# Designing a minibinder for dynein light chain from Euplotes crassus

Target sequence: MTKYSINIIDMDSDLQDKCKAIIIDAFDKHLDEKNIADDIRKKIQKEHEPSWNCIVGKHFGAHVVHQTNCYLFCSYGELSILLWKSG

Starting minibinder: GKELIVKVYLRKEKGKPLEAKVEYYDENDNLLTRLSPDERRRAEEAARRFLETVRRNAPDADGFVAVGETRLRR

Predicted complex (target, then binder):
């Protein structure tokens, strides 16, 4: 079982796969927490047009206004990740 | 350039005040150091909006990092 799990998603399957790979790689490489949200965001923007936003932390809710098909709320271990494009 | 990109970086550590940094770029990733008064007003509103969004999602969180951007027409 991987540490990665999806809580809520509004993405097509191609973008979902790219986001999953980017997120897992970022955490498996033990990136510094200080920059991990920006690293994930930057890599996703290479795969999909801007503008992407990212929150990484514990115990937060996911309630944002987002573009259709550009929203992912997921977990990696004890951390939650929220990714979205502003609508 | 045609765009003003407002990047907002937020960091919260338990027991410490929220830290915020705002940077401005054009569409070619050049750092902008001067904005017109109208551009500054719109950029500051965009940054406030991102902060409000993060606070709504992490109202009681004591540990997070958040990064976002807003693209505005110049």
């Amino acid at each position: 079982m991987t540490k990665y799990s999806i809580n809520i998603i509004d993405m097509d399957s191609d973008l979902q796969d790219k986001c999953k790979a980017i997120i897992i790689d970022a955490f498996d490489k033990h990136l510094d927490e200080k920059n991990i949200a920006d690293d994930i965001r930057k890599k996703i923007q290479k795969e999909h047009e801007p503008s992407w936003n990212c929150i990484v932390g514990k115990h937060f809710g996911a309630h944002v206004v987002h573009q259709t098909n550009c929203y992912l709320f997921c977990s990696y271990g004890e951390l939650s990740i929220l990714l979205w494009k502003s609508g | 350039g045609k765009e003003l990109i407002v990047k907002v970086y937020l960091r919260k550590e338990k027991g410490k005040p929220l830290e915020a940094k705002v940077e401005y770029y054009d569409e070619n990733d050049n750092l902008l150091t001067r904005l017109s008064p109208d551009e500054r007003r719109r950029a500051e509103e965009a940054a406030r909006r991102f902060l409000e969004t993060v606070r709504r999602n992490a109202p009681d969180a004591d540990g997070f990092v958040a990064v976002g951007e807003t693209r505005l027409r110049r």

Every structure and effect described here is a computed prediction, with no binding measurements behind it.

## R11Y and V65S

Binder R11, on strand 1, rests against target K34. V65, on strand 3, touches target E33 and K34 and pairs with the backbone of V56. With R11Y and V65S, the predicted complex appears far more stable, and this variant becomes the template.

Y11 lies against target E33 and K34. S65 keeps the pairing and hydrogen-bonds to the K34 backbone, while binder E19 gains a salt bridge to K34. A small polar residue may suit position 65, but the substitutions share the credit.

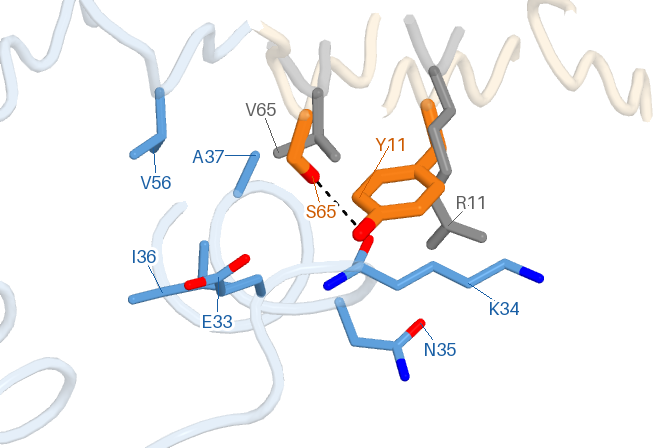
V65S and R11Y near target E33, K34 and V56, with old side chains gray, new ones orange and target residues blue. These views use one predicted model apiece and draw its polar contacts as dashes; the text goes by what most predictions agree on, which may be fewer bonds.

## N57T and F64W

N57, on the binder's helix, hydrogen-bonds to the backbone of target loop G61–H63. F64, on strand 3, only grazes target I55–G57. For N57T with F64W, predicted binding moves downward.

T57 reaches target I55 and F60 but loses the bonds to A62 and H63, and W64 finds little to touch. Threonine may be too short to replace the asparagine amide.

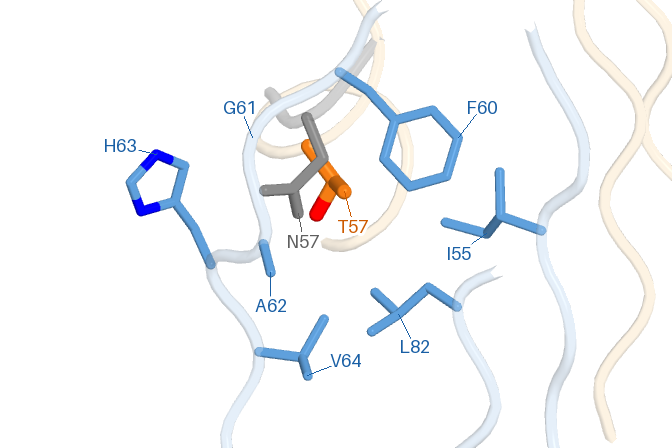
N57T beside target I55 and F60–V64.

## E19S and F50W

Consider E19S and F50W. Binder E19, on strand 2, has its salt bridge to target K34, and helix residue F50 sits against target N53 and W84. Predicted binding is about unchanged, so the template stays.

S19 makes no lasting contact, and W50 trades packing for a hydrogen bond to target N53. Either the salt bridge matters little or the effects cancel.

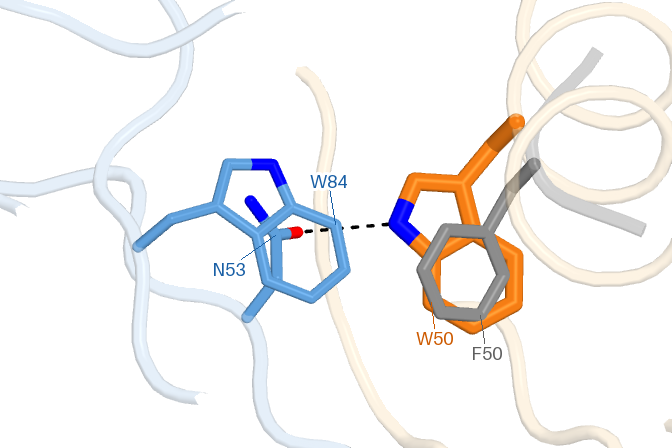
F50W with target N53 and W84.

## Y9D, V54L and S65W

Binder Y9, on strand 1, touches target D38, helix residue V54 touches target I55, and S65 bonds to the target K34 backbone. Carrying Y9D, V54L and S65W, the modelled complex appears much less stable.

D9 disengages, L54 shifts to target W84, and W65 covers E33 and K34 without the serine's hydrogen bond. That loss could contribute, as could placing an acid near target D38.

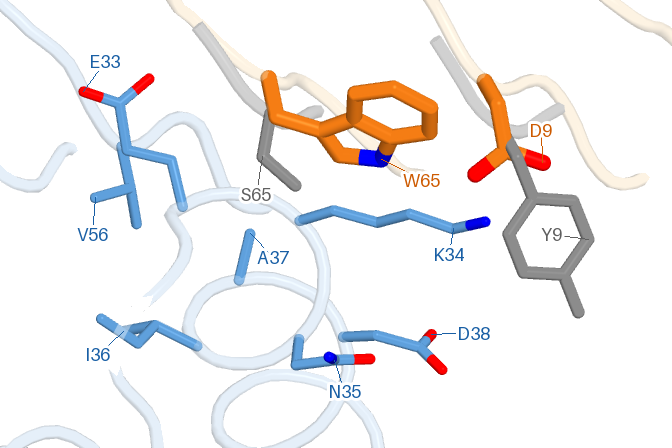
S65W and Y9D near target E33, K34, D38 and V56.

## Y11H and V67I

Binder Y11 lies on target E33 and K34. V67, on strand 3, nestles against target A37, D38 and R41 and pairs with C54. With Y11H and V67I, the predicted direction for binding is down.

H11 retains only target K34, and binder Y9 and E19 lose their partners. I67 reproduces valine's contacts, so any cost of its extra bulk is not evident.

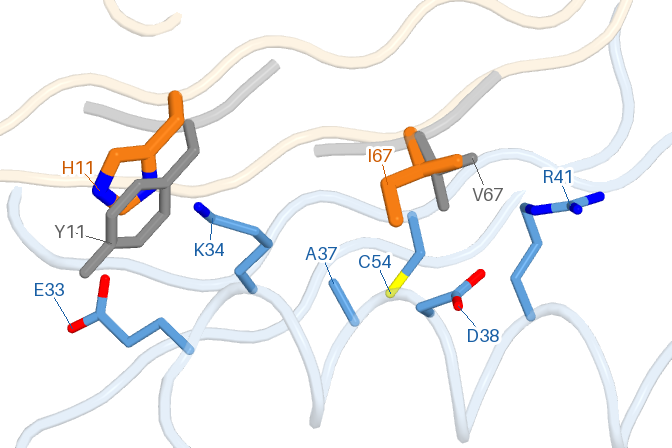
V67I and Y11H with target E33, K34, A37, D38, R41 and C54.

## E19Q, F50E and V67W

Take E19Q, F50E and V67W, which alter the binder's contacts with target K34, W84 and A37–R41, respectively. Together they hurt predicted binding badly.

The model cannot place this variant reliably. Burying a charge at 50 or crowding the target helix with tryptophan at 67 are plausible causes.

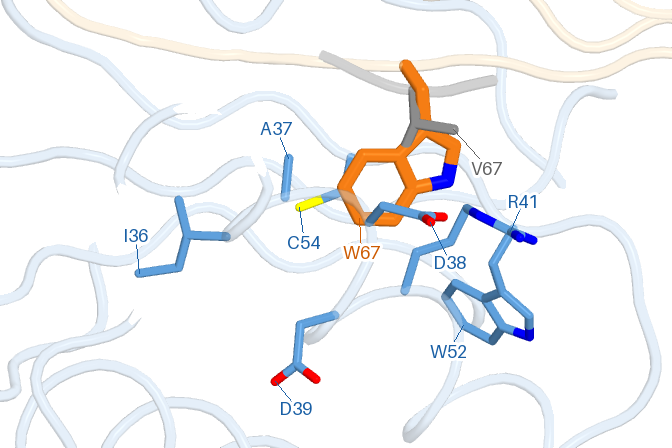
V67W, overlaid on the template's pose, near target A37, D38, R41 and C54.

## D62I, A66Y and E69D

On binder strand 3, D62 has no persistent partner and A66 touches target I55. E69 forms a salt bridge with target R41 and hydrogen bonds with Q45, S51 and N53. With D62I, A66Y and E69D, the computed complex appears far less stable.

No dependable binding mode emerges. Tyrosine may not fit alanine's space, and aspartate may fall short of glutamate's partners.

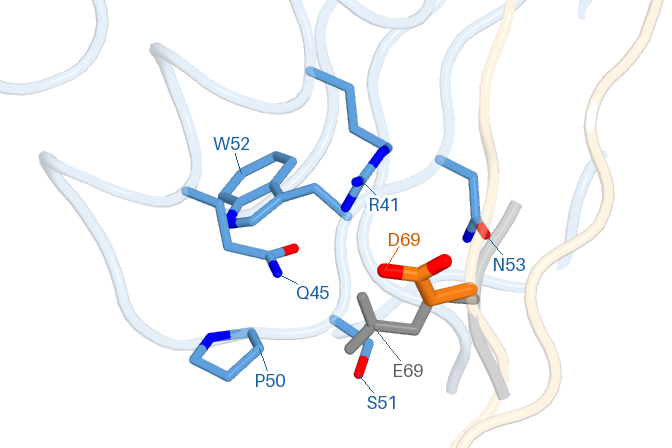
E69D, overlaid on the template's pose, near target R41, Q45, S51 and N53.

## A58I and S65Y

Binder helix residue A58 just brushes target F60, while S65 bonds to the target K34 backbone. A58I with S65Y sends predicted binding downward.

I58 gains target I55 and F60, and Y65 lies on E33 and K34. As with tryptophan at 65, however, the serine's hydrogen bond and the binder E19 salt bridge disappear, suggesting that large rings suit this position poorly.

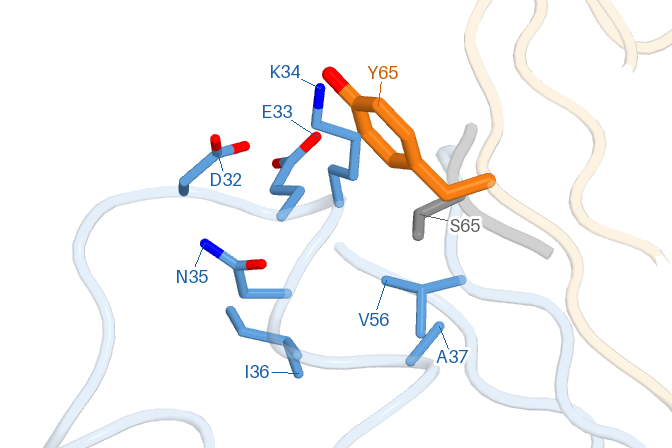
S65Y beside target E33, K34 and V56.

## F50H and A58L

Now consider F50H and A58L, where binder F50 contacts target N53 and W84 and A58 skims target F60. The pair is expected to weaken binding greatly.

The placement is too uncertain to read contacts from. Histidine may be too polar beside target W84, though L58 could also be responsible.

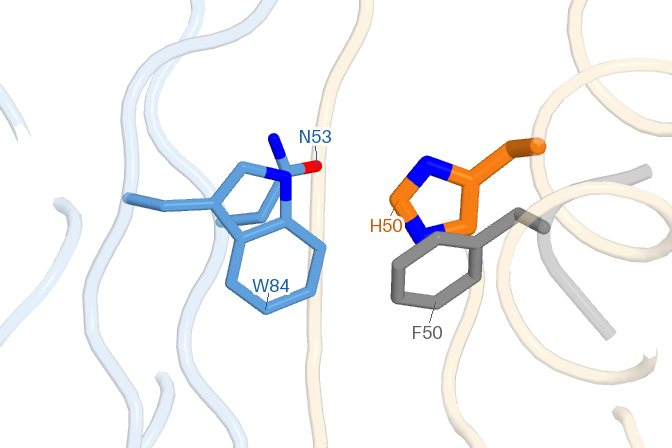
F50H with target N53 and W84.

## F50W, F64L and R71I

Binder F50 rests on target N53 and W84, and F64 grazes target I55–G57. R71, on strand 3, touches target P50 and hydrogen-bonds to S51. Carrying F50W, F64L and R71I, the predicted complex appears much less stable.

W50 again bonds to target N53, L64 settles on I55, and I71 keeps P50 but loses S51. Since W50 was tolerated earlier, that lost hydrogen bond is a reasonable suspect.

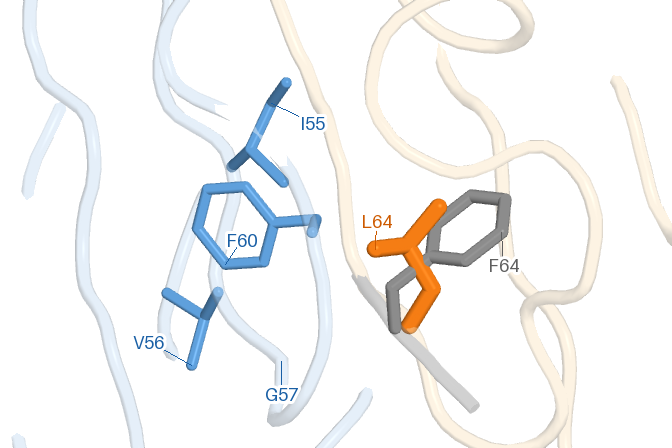
F64L near target I55, V56, G57 and F60.

## E19M and E69G

Binder E19 and E69 form salt bridges with target K34 and R41, respectively. With E19M and E69G, predicted binding falls steeply.

Both bridges vanish. G69 makes only backbone hydrogen bonds, and binder R71 releases target P50 and S51. Losing E19 was tolerated before, so position 69 is the likelier cause; glycine may also loosen the strand.

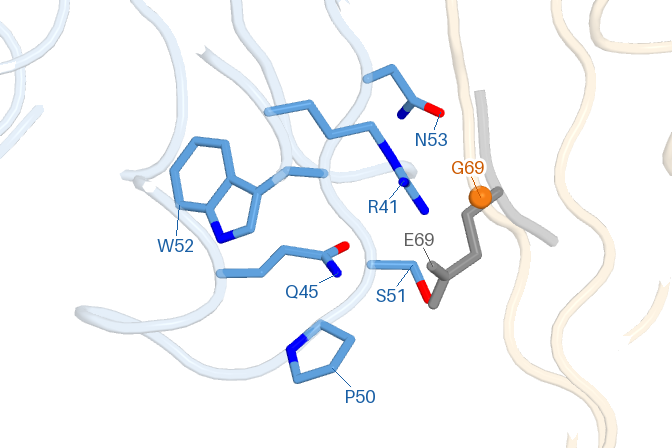
E69G with target R41, Q45 and P50–N53.

## V67D and E69D

Take V67D and E69D. Binder V67 sits against target A37, D38 and R41, and E69 links target R41 with Q45, S51 and N53. The substitutions are predicted to hurt binding severely.

D67 stays in place but brings a negative charge close to target D38. D69 keeps the R41 bridge and loses the hydrogen bonds. Repulsion and shorter reach probably both count.

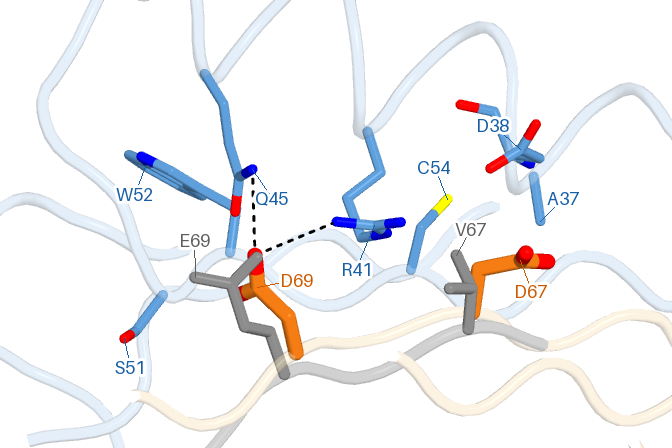
V67D and E69D near target A37, D38, R41, Q45 and S51.

## F64L

Binder F64 makes only glancing contact with target I55–G57. With F64L alone, the modelled complex appears more stable, and this variant becomes the template.

L64 packs against target I55, which binder V54 releases, and S65 gains a hydrogen bond to the target A37 backbone. Leucine seems to fit where phenylalanine and tryptophan engage poorly. This also strengthens the suspicion that R71I drove the earlier loss alongside F50W and F64L.

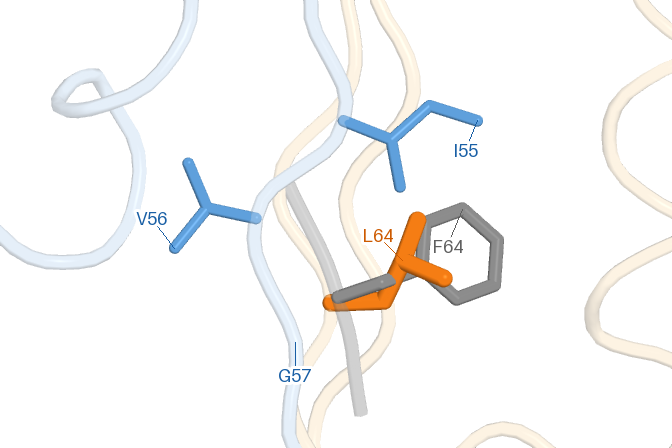
F64L beside target I55, V56 and G57.

## F50L, R56H and N57Y

Along the binder helix, F50 touches target N53 and W84, R56 brushes target H63, and N57 bonds to the G61–H63 loop. For F50L, R56H and N57Y together, predicted binding drops sharply.

No trustworthy arrangement is found. Losing the ring at 50 or the amide at 57 could explain this, but neither is isolated.

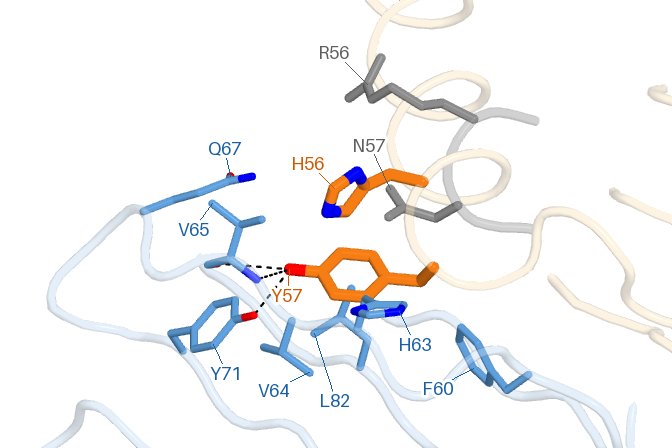
N57Y and R56H near target F60, H63 and V64.

## Y11R, A58M and G63W

Consider Y11R, A58M and G63W. Binder Y11 touches target K34, A58 skims target F60, and G63, on strand 3, scarcely meets target V56–K58. The combination helps predicted binding and becomes the template.

W63 spreads over target E33, V56, G57 and L79 and pairs with the K58 backbone. R11 forms a salt bridge with target E33, and binder K7 with D38, while M58 has no lasting contact. Tryptophan filling unused, partly hydrophobic surface is an attractive explanation, though it is not tested alone.

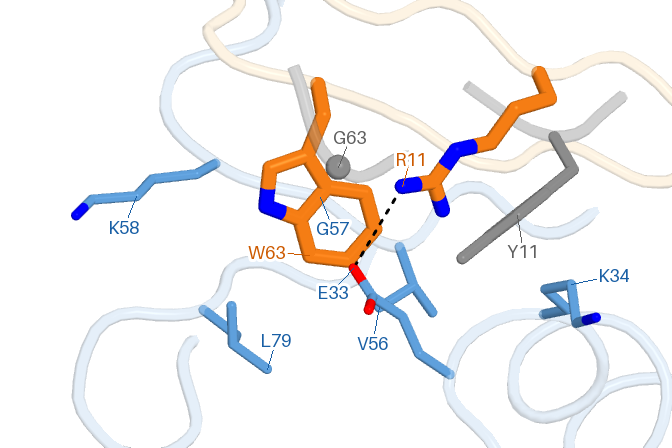
G63W and Y11R with target E33, K34, V56–K58 and L79.

## R11H and E69A

Binder R11 pairs with target E33, and E69 engages target R41, S51 and N53. Carrying R11H and E69A, the computed complex appears far less stable.

H11 merely touches target K34, and A69 keeps only its backbone bond to N53. Both salt bridges are gone, and binder L64 leaves target I55. The result fits the earlier losses with histidine at 11 and shorter residues at 69.

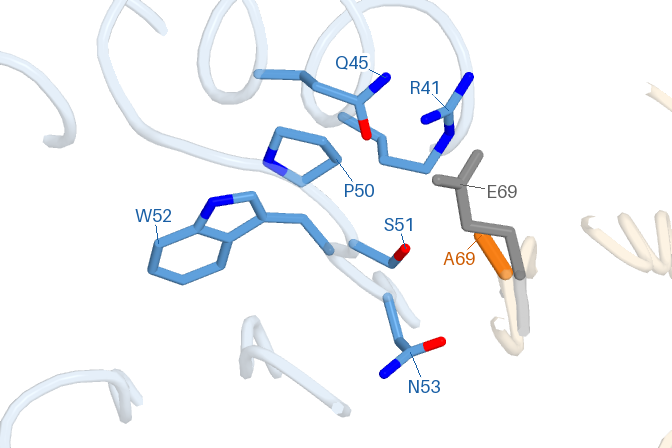
E69A with target R41, Q45 and P50–N53.

## A61Y, L64Y and A66W

Binder loop residue A61 touches target F60, L64 touches target I55 and F60, and A66 touches I55. With A61Y, L64Y and A66W, predicted binding heads far downward.

The model gives no reliable placement. These large rings probably overcrowd the surface around target I55 and F60.

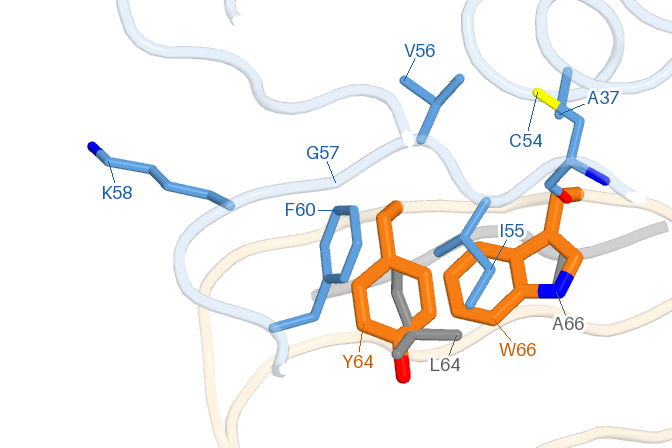
A66W and L64Y, overlaid on the template's pose, near target I55, V56 and F60.

## What the target asks of a binder

The best design is the template produced by Y11R, A58M and G63W. It differs from the start by A58M, G63W, F64L and V65S, and is predicted to bind far better, with a confidently modelled interface.

Its sequence: GKELIVKVYLRKEKGKPLEAKVEYYDENDNLLTRLSPDERRRAEEAARRFLETVRRNMPDADWLSAVGETRLRR

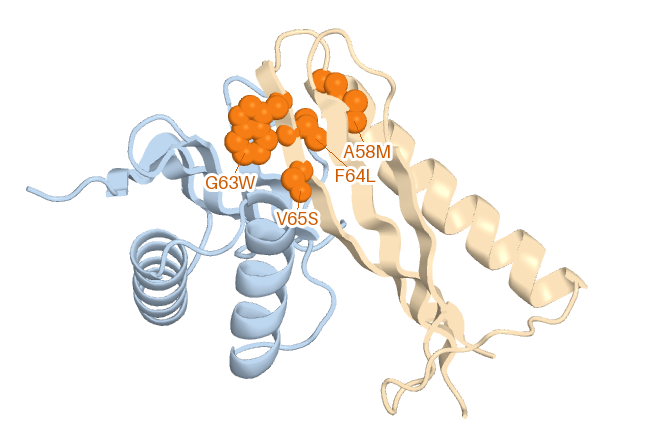
The final complex, with the target pale blue, the binder pale orange and side chains that differ from the start as orange spheres.

The predictions favor a binder strand that pairs with target C54, V56 and K58, carrying side chains of well-matched size. Binder position 63 accommodates tryptophan, and 64 prefers leucine against target I55, the only gain isolated to one substitution. Small residues suit 65 and 66, and valine suits 67.

Around this strand, the models favor binder E69 reaching target R41 and S51, R71 bonding to S51, and R11 facing E33. On the binder helix they favor a large aromatic at 50, near target N53 and W84, and asparagine at 57 against the G61–H63 loop.

They argue against large rings at binder positions 64–67, acids near target D38, histidine at 11, small or charged replacements at 50, and shortening E69. Most of these lessons come from combined substitutions, so the case for any single position remains an inference.